# A nanobody against a cyanobacterial plasmid stabilization protein

The target was a plasmid stabilization system protein from Cyanobacteriota. Its site lay mostly on helices, with some strand residues alongside, and mixed hydrophobic side chains with charged ones.

Target sequence: MVLRIFISPKATRDLDNISDYLAQNNPDVALRFFDTTRQTIAKLAQTPYLGSLYFSNNSQLEGLRKWKVKGFDKYLIFYLIENEQLIIIRILHVSRNIRKIFNQEN

Starting nanobody (VHH): EVQLVESGGGLVQAGESLRLSCAASGSISSKDIVGWYRQPPGKQREGVAAINYKGKAFYAESVKGRFAISKANAKNTVYLQMNSLRPEDTAVYYCKVMNWVSAYWGQGTQVTVSS

Predicted structure:
Amino acid sequence: MVLRIFISPKATRDLDNISDYLAQNNPDVALRFFDTTRQTIAKLAQTPYLGSLYFSNNSQLEGLRKWKVKGFDKYLIFYLIENEQLIIIRILHVSRNIRKIFNQEN
Amino acid sequence: EVQLVESGGGLVQAGESLRLSCAASGSISSKDIVGWYRQPPGKQREGVAAINYKGKAFYAESVKGRFAISKANAKNTVYLQMNSLRPEDTAVYYCKVMNWVSAYWGQGTQVTVSS
């Protein structure tokens, strides 16, 4: 069974920012990042429990999972599984203070 | 579902220009990424140019300054202006329209640049 995909507004902004960063001197990398992110999300929609649980202090994010973008191992997809939907919450670089970001996600 | 049809390919001499068109059967959204890819003979398909969510154009280093991507949303059409063509630009050129959920490819148009 394939879950229906929902991309949050914050995750959309994350992709825009990453794409702009990657495209400054190498637009082919930015195009590949978008394609492989979409393919990774499609795989998660088919096999949603692949990602590891990510524990935060934010109760609204209980059950949050993380998974690497294929081919871009410094970028993580953070998502929830609710009501037969795959909900993409954020897409973040591993160097970010991810715990602080999710404590402020409200 | 969107169908994409490329046109404008052909045989040209080095230094000449071509303009490729990609007509979409459905509406192209402002949130779609639109782009051109090419597959040179015996090589893997590679990205050439794209317009992102914000309408900003990006180019592969090998075509920067020579190629220009544009879109006309009212006409559901994406263009690639190719100037100062070189033999290494020889490839099948594909347009692509994509978003987070879907990607659509055209069938391709051949561009051949003779020396």
């Amino acid at each position: 069974m394939v879950l229906r995909i929902f991309i949050s507004p914050k995750a959309t902004r994350d992709l825009d920012n990453i794409s702009d960063y990657l495209a400054q001197n190498n637009p082919d990398v930015a195009l590949r990042f978008f394609d492989t992110t979409r393919q990774t999300i499609a795989k998660l929609a088919q096999t949603p429990y692949l990602g590891s649980l990510y524990f935060s202090n934010n109760s609204q994010l209980e059950g949050l999972r993380k998974w690497k973008v294929k081919g871009f191992d410094k970028y993580l997809i953070f998502y929830l599984i609710e009501n037969e939907q795959l909900i993409i919450i954020r897409i973040l670089h591993v160097s970010r203070n991810i715990r602080k970001i999710f404590n402020q996600e409200n | 579902e969107v169908q994409l049809v490329e046109s404008g390919g052909g045989l040209v001499q080095a230094g000449e220009s071509l303009r490729l068109s990609c007509a979409a059967s459905g509406s192209i959204s402002s949130k779609d990424i639109v782009g051109w890819y090419r597959q040179p003979p015996g090589k893997q398909r590679e990205g050439v140019a794209a317009i992102n969510y914000k309408g900003k154009a990006f180019y592969a280093e090998s075509v920067k300054g020579r190629f220009a991507i544009s879109k006309a949303n009212a006409k559901n059409t994406v263009y690639l202006q190719m100037n100062s063509l070189r033999p290494e630009d020889t490839a099948v050129y594909y347009c692509k329209v994509m978003n987070w959920v879907s990607a659509y490819w055209g069938q391709g148009t051949q561009v051949t640049v003779s020396s």

Every structure and binding outcome here came from computation, not experiment. Numbering runs sequentially along each chain and follows no antibody scheme. Edited residues belong to the binder, and their contact partners to the target. Each variant was made from the reference, the best design up to that point.

## The CDR loops and the helical face

Asp32Gln/Val101Leu/Ser102Asn was built from the starting design, where Asp32 had no steady contact and the other two only grazed target Arg38. It was predicted to be a far stronger binder and became the reference. Leu101 reached target Ile5, and in a shifted pose binder Ile33 and Tyr37 packed on Leu31. Removing a negative charge near an acidic surface may also have helped, but no single edit could be credited.

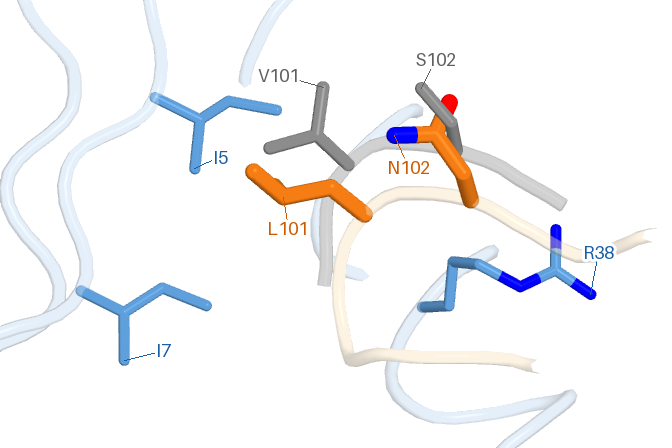
Val101Leu/Ser102Asn near target Ile5, Ile7 and Arg38, with old side chains gray, new ones orange and target residues blue. Dashes in these pictures mark polar contacts in a single prediction; the text follows the consensus of the predictions, so the two can differ.

Gly35Ser/Asn52Arg changed a glycine that brushed target Leu31 and an asparagine hydrogen-bonded to Asp20. The variant was modelled to bind far more loosely. Arg52 gained a salt bridge to Asp16 and a hydrogen bond to Ser19, but the pose moved and binder Ile33 and Tyr37 left Leu31. The new polar contacts apparently could not repay that loss.

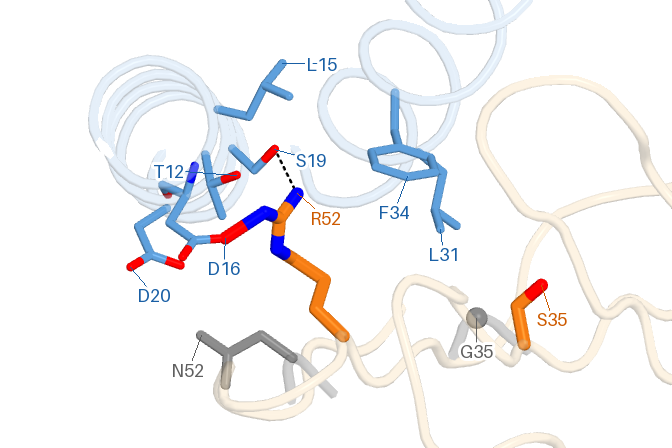
Gly35Ser/Asn52Arg with target Asp16, Ser19, Asp20, Leu31 and Phe34.

Lys54Arg replaced a CDR2 lysine that had no steady partner. For predicted binding it was neutral, and the reference stayed. Arg54 bridged to target Asp16 and Asp20, but exposed salt bridges often gain little because water already stabilizes both charges.

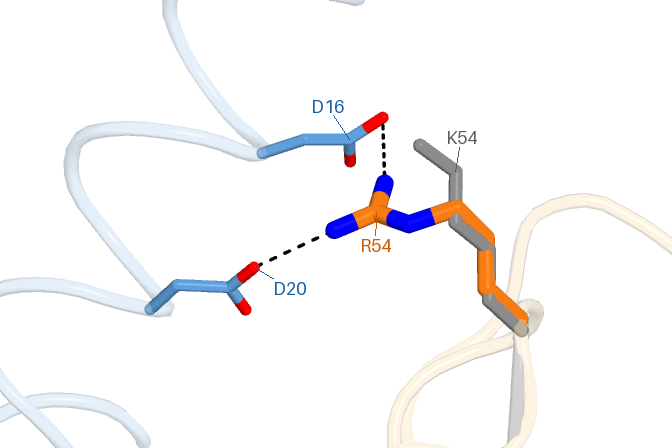
Lys54Arg with target Asp16 and Asp20.

Ile33Glu altered a CDR1 residue packed against target Leu31 and Phe34. Against the reference, computed binding was far weaker. No reliable pose emerged, probably because the edit put a negative charge against hydrophobic residues on an already acidic face.

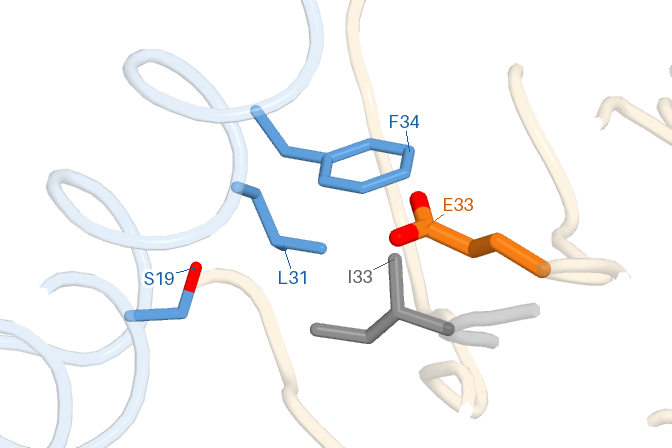
Ile33Glu with target Ser19, Leu31 and Phe34.

Met98Phe/Leu101Asn changed two CDR3 residues, the methionine lying on target Leu31 and Phe34 and the leucine on Ile5. By the model's reckoning this was a far weaker binder, with no dependable placement on the target. A rigid ring may not have fitted where flexible methionine did, although the edits were not separated.

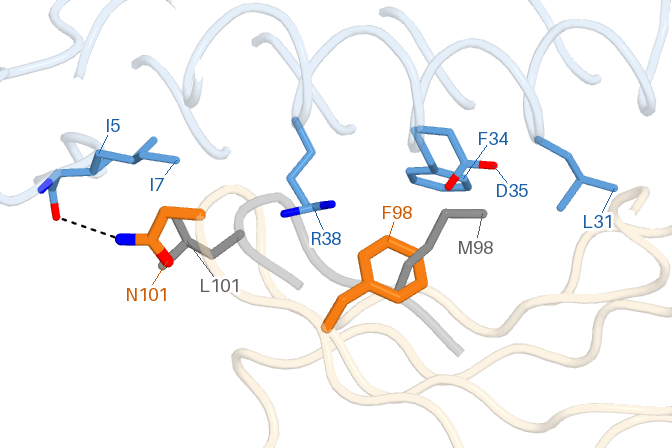
Met98Phe/Leu101Asn with target Ile5, Ile7, Leu31, Phe34, Asp35 and Arg38.

In Asn52Leu/Leu101Ile, the old residues had hydrogen-bonded to target Asp20 and packed on Ile5, respectively. The variant was predicted to be a worse binder than the reference. Leu52 rested on Ser19, Ile101 only skimmed Arg38, and binder Ile33 lost Leu31. Leucine's side chain cannot hydrogen-bond to aspartate, which plausibly contributed.

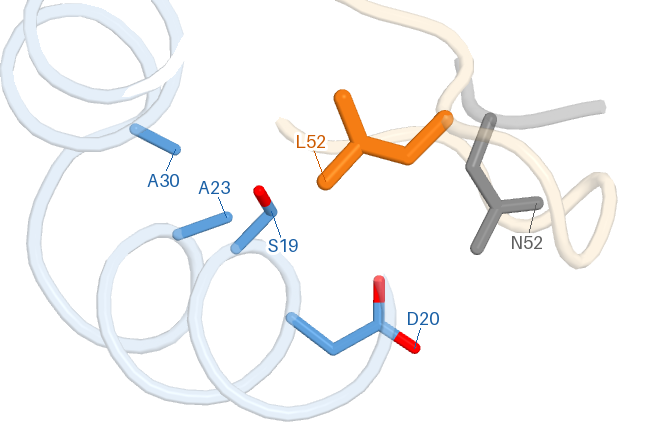
Asn52Leu with target Ser19, Asp20, Ala23 and Ala30.

## The acidic patch and the hydrophobic cluster

Phe58Asp/Lys96Asn/Ala103Tyr was built by replacing a ring on target Asp20, Ala23 and Gln24, a lysine bridged to Asp35, and an alanine against Arg38. It was expected to be a far weaker binder, and its pose could not be determined with confidence. Likely costs included an acid beside Asp20, a lost salt bridge and extra bulk near Arg38.

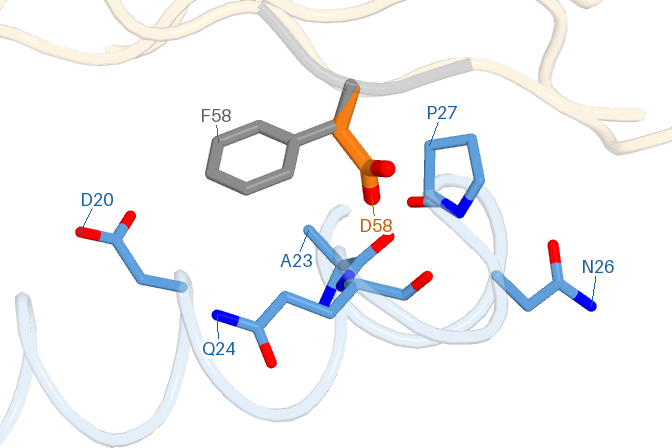
Phe58Asp, laid onto the reference's pose, with target Asp20, Ala23, Gln24, Asn26 and Pro27.

Ile33Arg/Trp100Ile changed the isoleucine on target Leu31 and Phe34, and a tryptophan spread over Ile7, Leu15, Phe33, Phe34 and Thr37. The pair was modelled to bind much like the reference, which was retained. Arg33 kept Phe34 and bonded to Asp20 and the Asp16 backbone, while Ile100 packed on Ile7, Leu15 and Ile41. Either both edits mattered little or their effects cancelled.

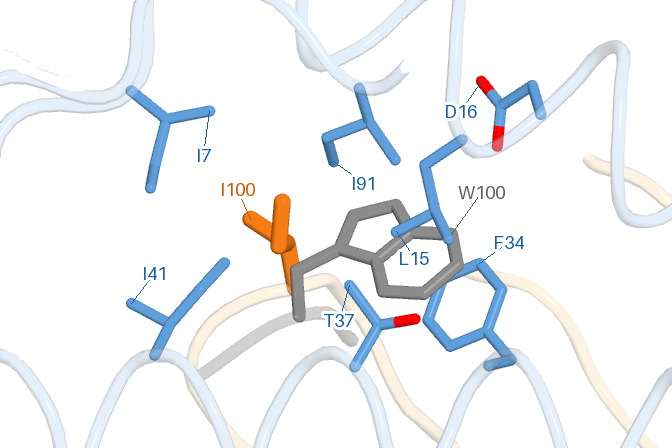
Trp100Ile with target Ile7, Leu15, Phe34, Thr37 and Ile41.

In Tyr53Phe/Phe58Tyr/Asn99Arg, Tyr53 had hydrogen-bonded to target Asp16, Phe58 had covered Asp20, Ala23 and Gln24, and Asn99 had grazed Phe34 and Arg38. The combination was detrimental to predicted binding. Tyr58 gained a hydrogen bond to Asp20, but the pose shifted and binder Ile33 and Met98 both lost Leu31, a possible source of the penalty.

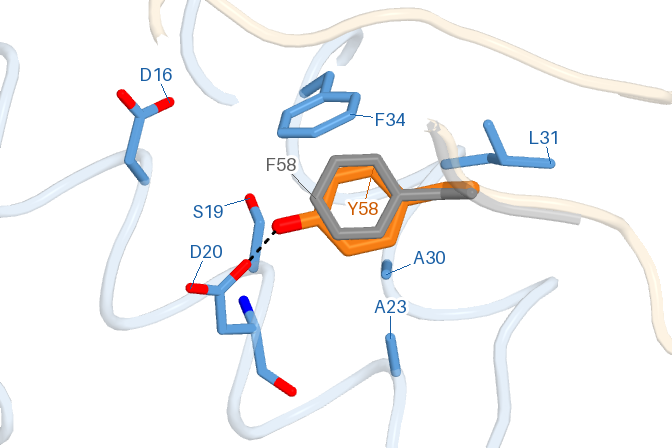
Phe58Tyr, with the old binder laid onto the new pose, near target Ser19, Asp20 and Ala23.

Trp100Ile was then made alone, removing the large ring from target Ile7, Leu15, Phe33, Phe34 and Thr37. Its computed binding was stronger than the reference's, and it was carried forward. Ile100 packed on Ile7, Leu15 and Ile41, while binder Lys96 no longer lay close to the like-charged Arg38. A compact branched side chain seemed to suit this aliphatic cluster, and by inference Arg33 had offset that benefit earlier.

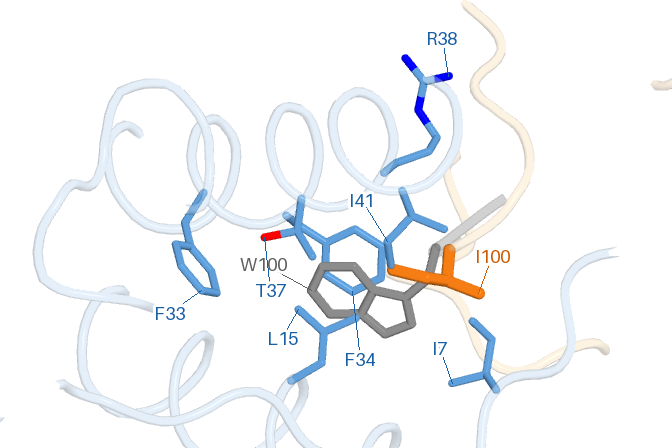
Trp100Ile with target Ile7, Leu15, Phe33, Phe34, Thr37 and Ile41.

## CDR1 and the surrounding contacts

Lys31Phe/Lys54Arg replaced one lysine that grazed target Thr12 and another without a steady contact. The model judged the variant a stronger binder, making it the reference. Arg54 bridged to Asp20, and binder Gln32 now hydrogen-bonded to Asp16 and packed on Phe34. Phe31 had no steady partner, but since Lys54Arg alone had been neutral in an earlier background, it may have helped indirectly by repositioning CDR1.

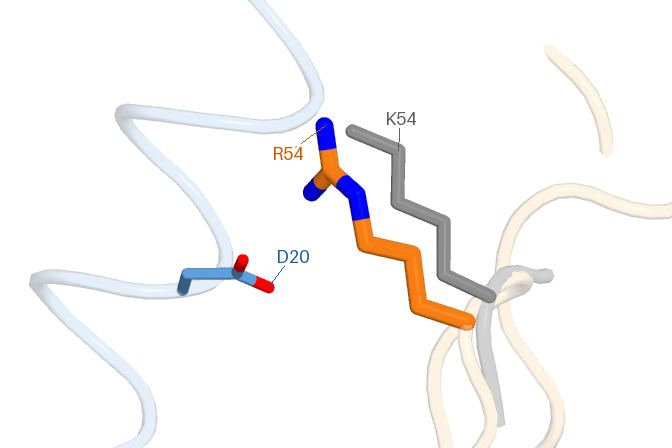
Lys54Arg with target Asp20.

Gln32Ile/Ile100Leu altered that glutamine on target Asp16 and Phe34, along with the isoleucine on Ile7, Leu15 and Ile41. It was predicted to be a far worse binder. Ile32 kept Phe34 but lost the hydrogen bond, while Leu100 added Phe34 and Thr37. The missing bond or leucine's different shape could have been responsible, and broader contact was evidently no guarantee of better fit.

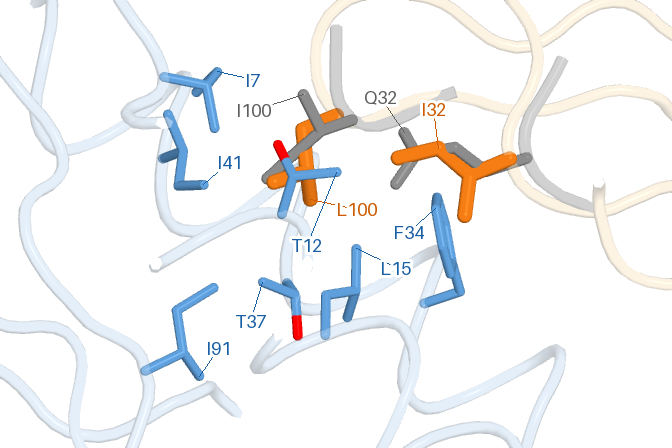
Gln32Ile/Ile100Leu with target Ile7, Thr12, Leu15, Phe34, Thr37 and Ile41.

Val34Glu/Lys56Arg/Leu101Ser changed residues that had brushed target Leu31, brushed Gln24, and packed on Ile5 and Ile7, respectively. It was computed to be the weaker binder. Ser101 only grazed Arg38, and binder Ile100 lost Leu15. Position 34 usually faces a nanobody's core, so a charge there may have disturbed the loops, though this was not tested alone.

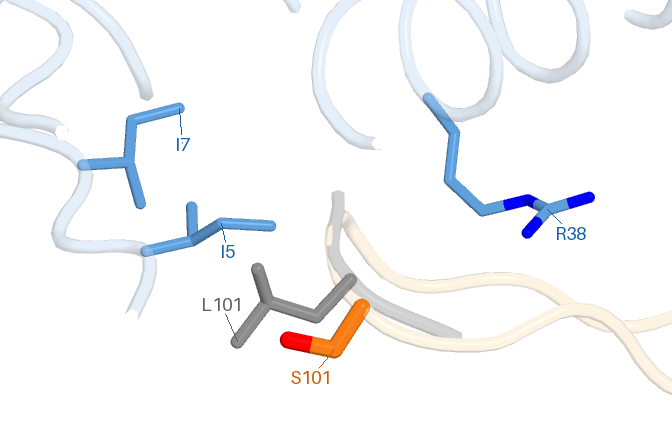
Leu101Ser with target Ile5, Ile7 and Arg38.

In Gln32His/Ile33Lys/Asn99Trp, Gln32 had engaged target Asp16 and Phe34, Ile33 had packed on Leu31 and Phe34, and Asn99 had lightly touched Phe34 and Arg38. The variant was modelled to bind far more loosely. The new residues kept those contacts, and Lys33 added a hydrogen bond to Ser19. The damage seemed to lie elsewhere, as binder Met98 lost Leu31 and Ile100 lost Leu15 and Ile41.

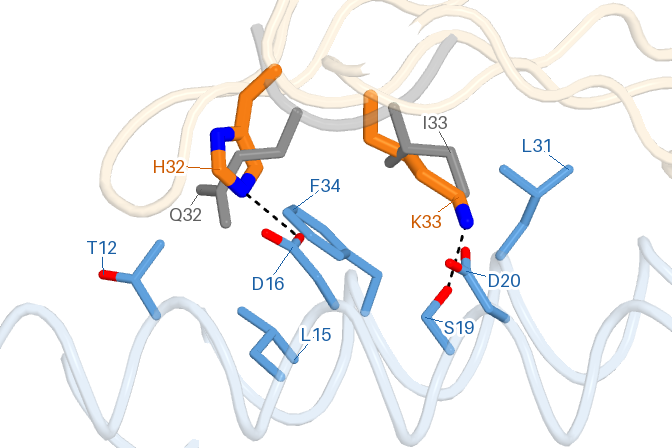
Gln32His/Ile33Lys with target Asp16, Ser19, Leu31 and Phe34.

## The CDR2 and CDR3 tips

Tyr53Pro/Asn102Gln replaced a tyrosine resting on target Asp16 and an asparagine skimming Arg38. The pair was detrimental to predicted binding. Gln102 behaved like its predecessor, whereas Pro53 made no steady contact, so lost packing or a constrained CDR2 backbone was the likelier cause.

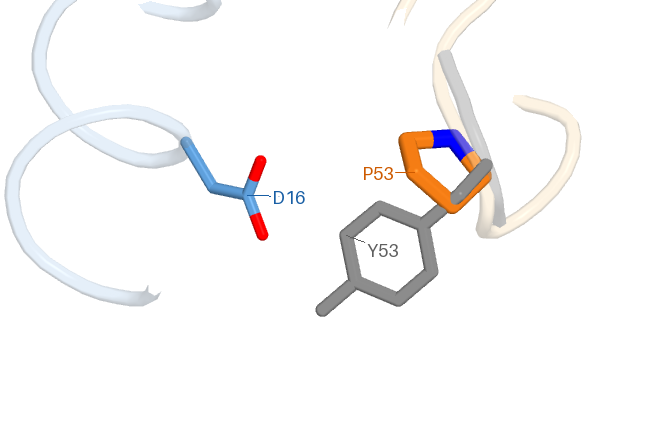
Tyr53Pro with target Asp16.

Arg54Gly/Leu101Pro changed the arginine bridged to target Asp20 and the leucine on Ile5 and Ile7. Computed binding was about equivalent to that of the reference, which stayed. Gly54 had no steady partner, while Pro101 kept Ile5 and made a backbone hydrogen bond to Arg38. This again suggested that the salt bridge was worth little, although new contacts may have compensated.

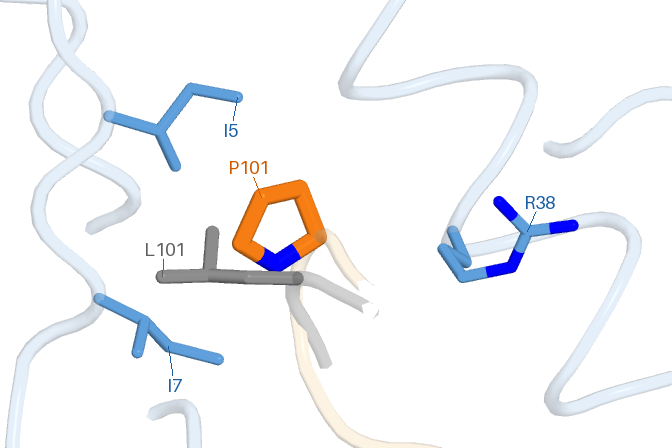
Leu101Pro with target Ile5, Ile7 and Arg38.

Leu101Gly removed the side chain that packed on target Ile5 and Ile7. By the model's reckoning it was about as good a binder as the reference, and it was not adopted. Gly101 merely brushed Arg38, and binder Ile100 gained packing there. Leucine's contacts thus appeared dispensable, casting suspicion on the accompanying edits in the weaker variants at this position.

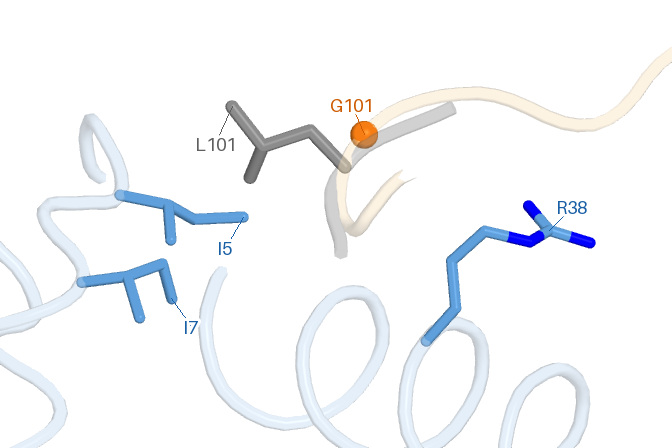
Leu101Gly with target Ile5, Ile7 and Arg38.

## What the target wants

The best design carried Lys31Phe/Asp32Gln/Lys54Arg/Trp100Ile/Val101Leu/Ser102Asn. It had a confidently modelled interface and was predicted to bind far better than the start.

Final sequence: EVQLVESGGGLVQAGESLRLSCAASGSISSFQIVGWYRQPPGKQREGVAAINYRGKAFYAESVKGRFAISKANAKNTVYLQMNSLRPEDTAVYYCKVMNILNAYWGQGTQVTVSS

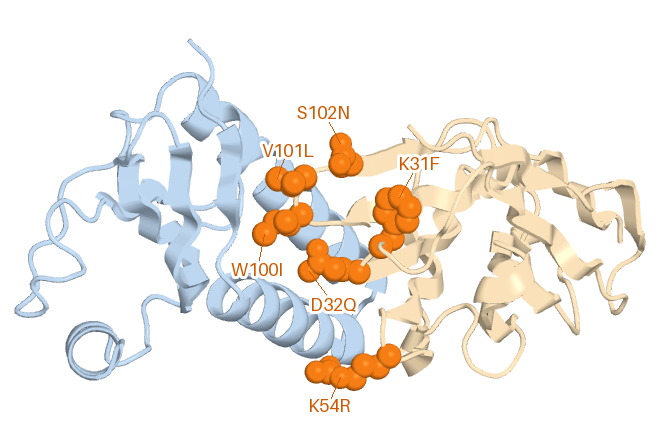
The final complex, with the target pale blue, the binder pale orange and side chains differing from the start as orange spheres.

The predictions favored a hydrophobic center, with binder Ile33 and Met98 on target Leu31 and Phe34, and binder Tyr37 and Ala50 also covering Leu31. At binder position 100, isoleucine was preferred to tryptophan against target Ile7, Leu15 and Ile41.

Around this center, the favored design used hydrogen-bond donors, binder Gln32 and Asn52, for target Asp16 and Asp20. It also kept binder rings at 53 and 58, and Lys96 opposite target Asp35. These preferences were less certain because they rested on combined edits. Binder positions 54 and 101 appeared permissive.

The predictions argued most directly against an acid at binder position 33. They also cautioned against combinations that loosened packing on target Leu31 or Leu15, even when these added salt bridges or hydrogen bonds.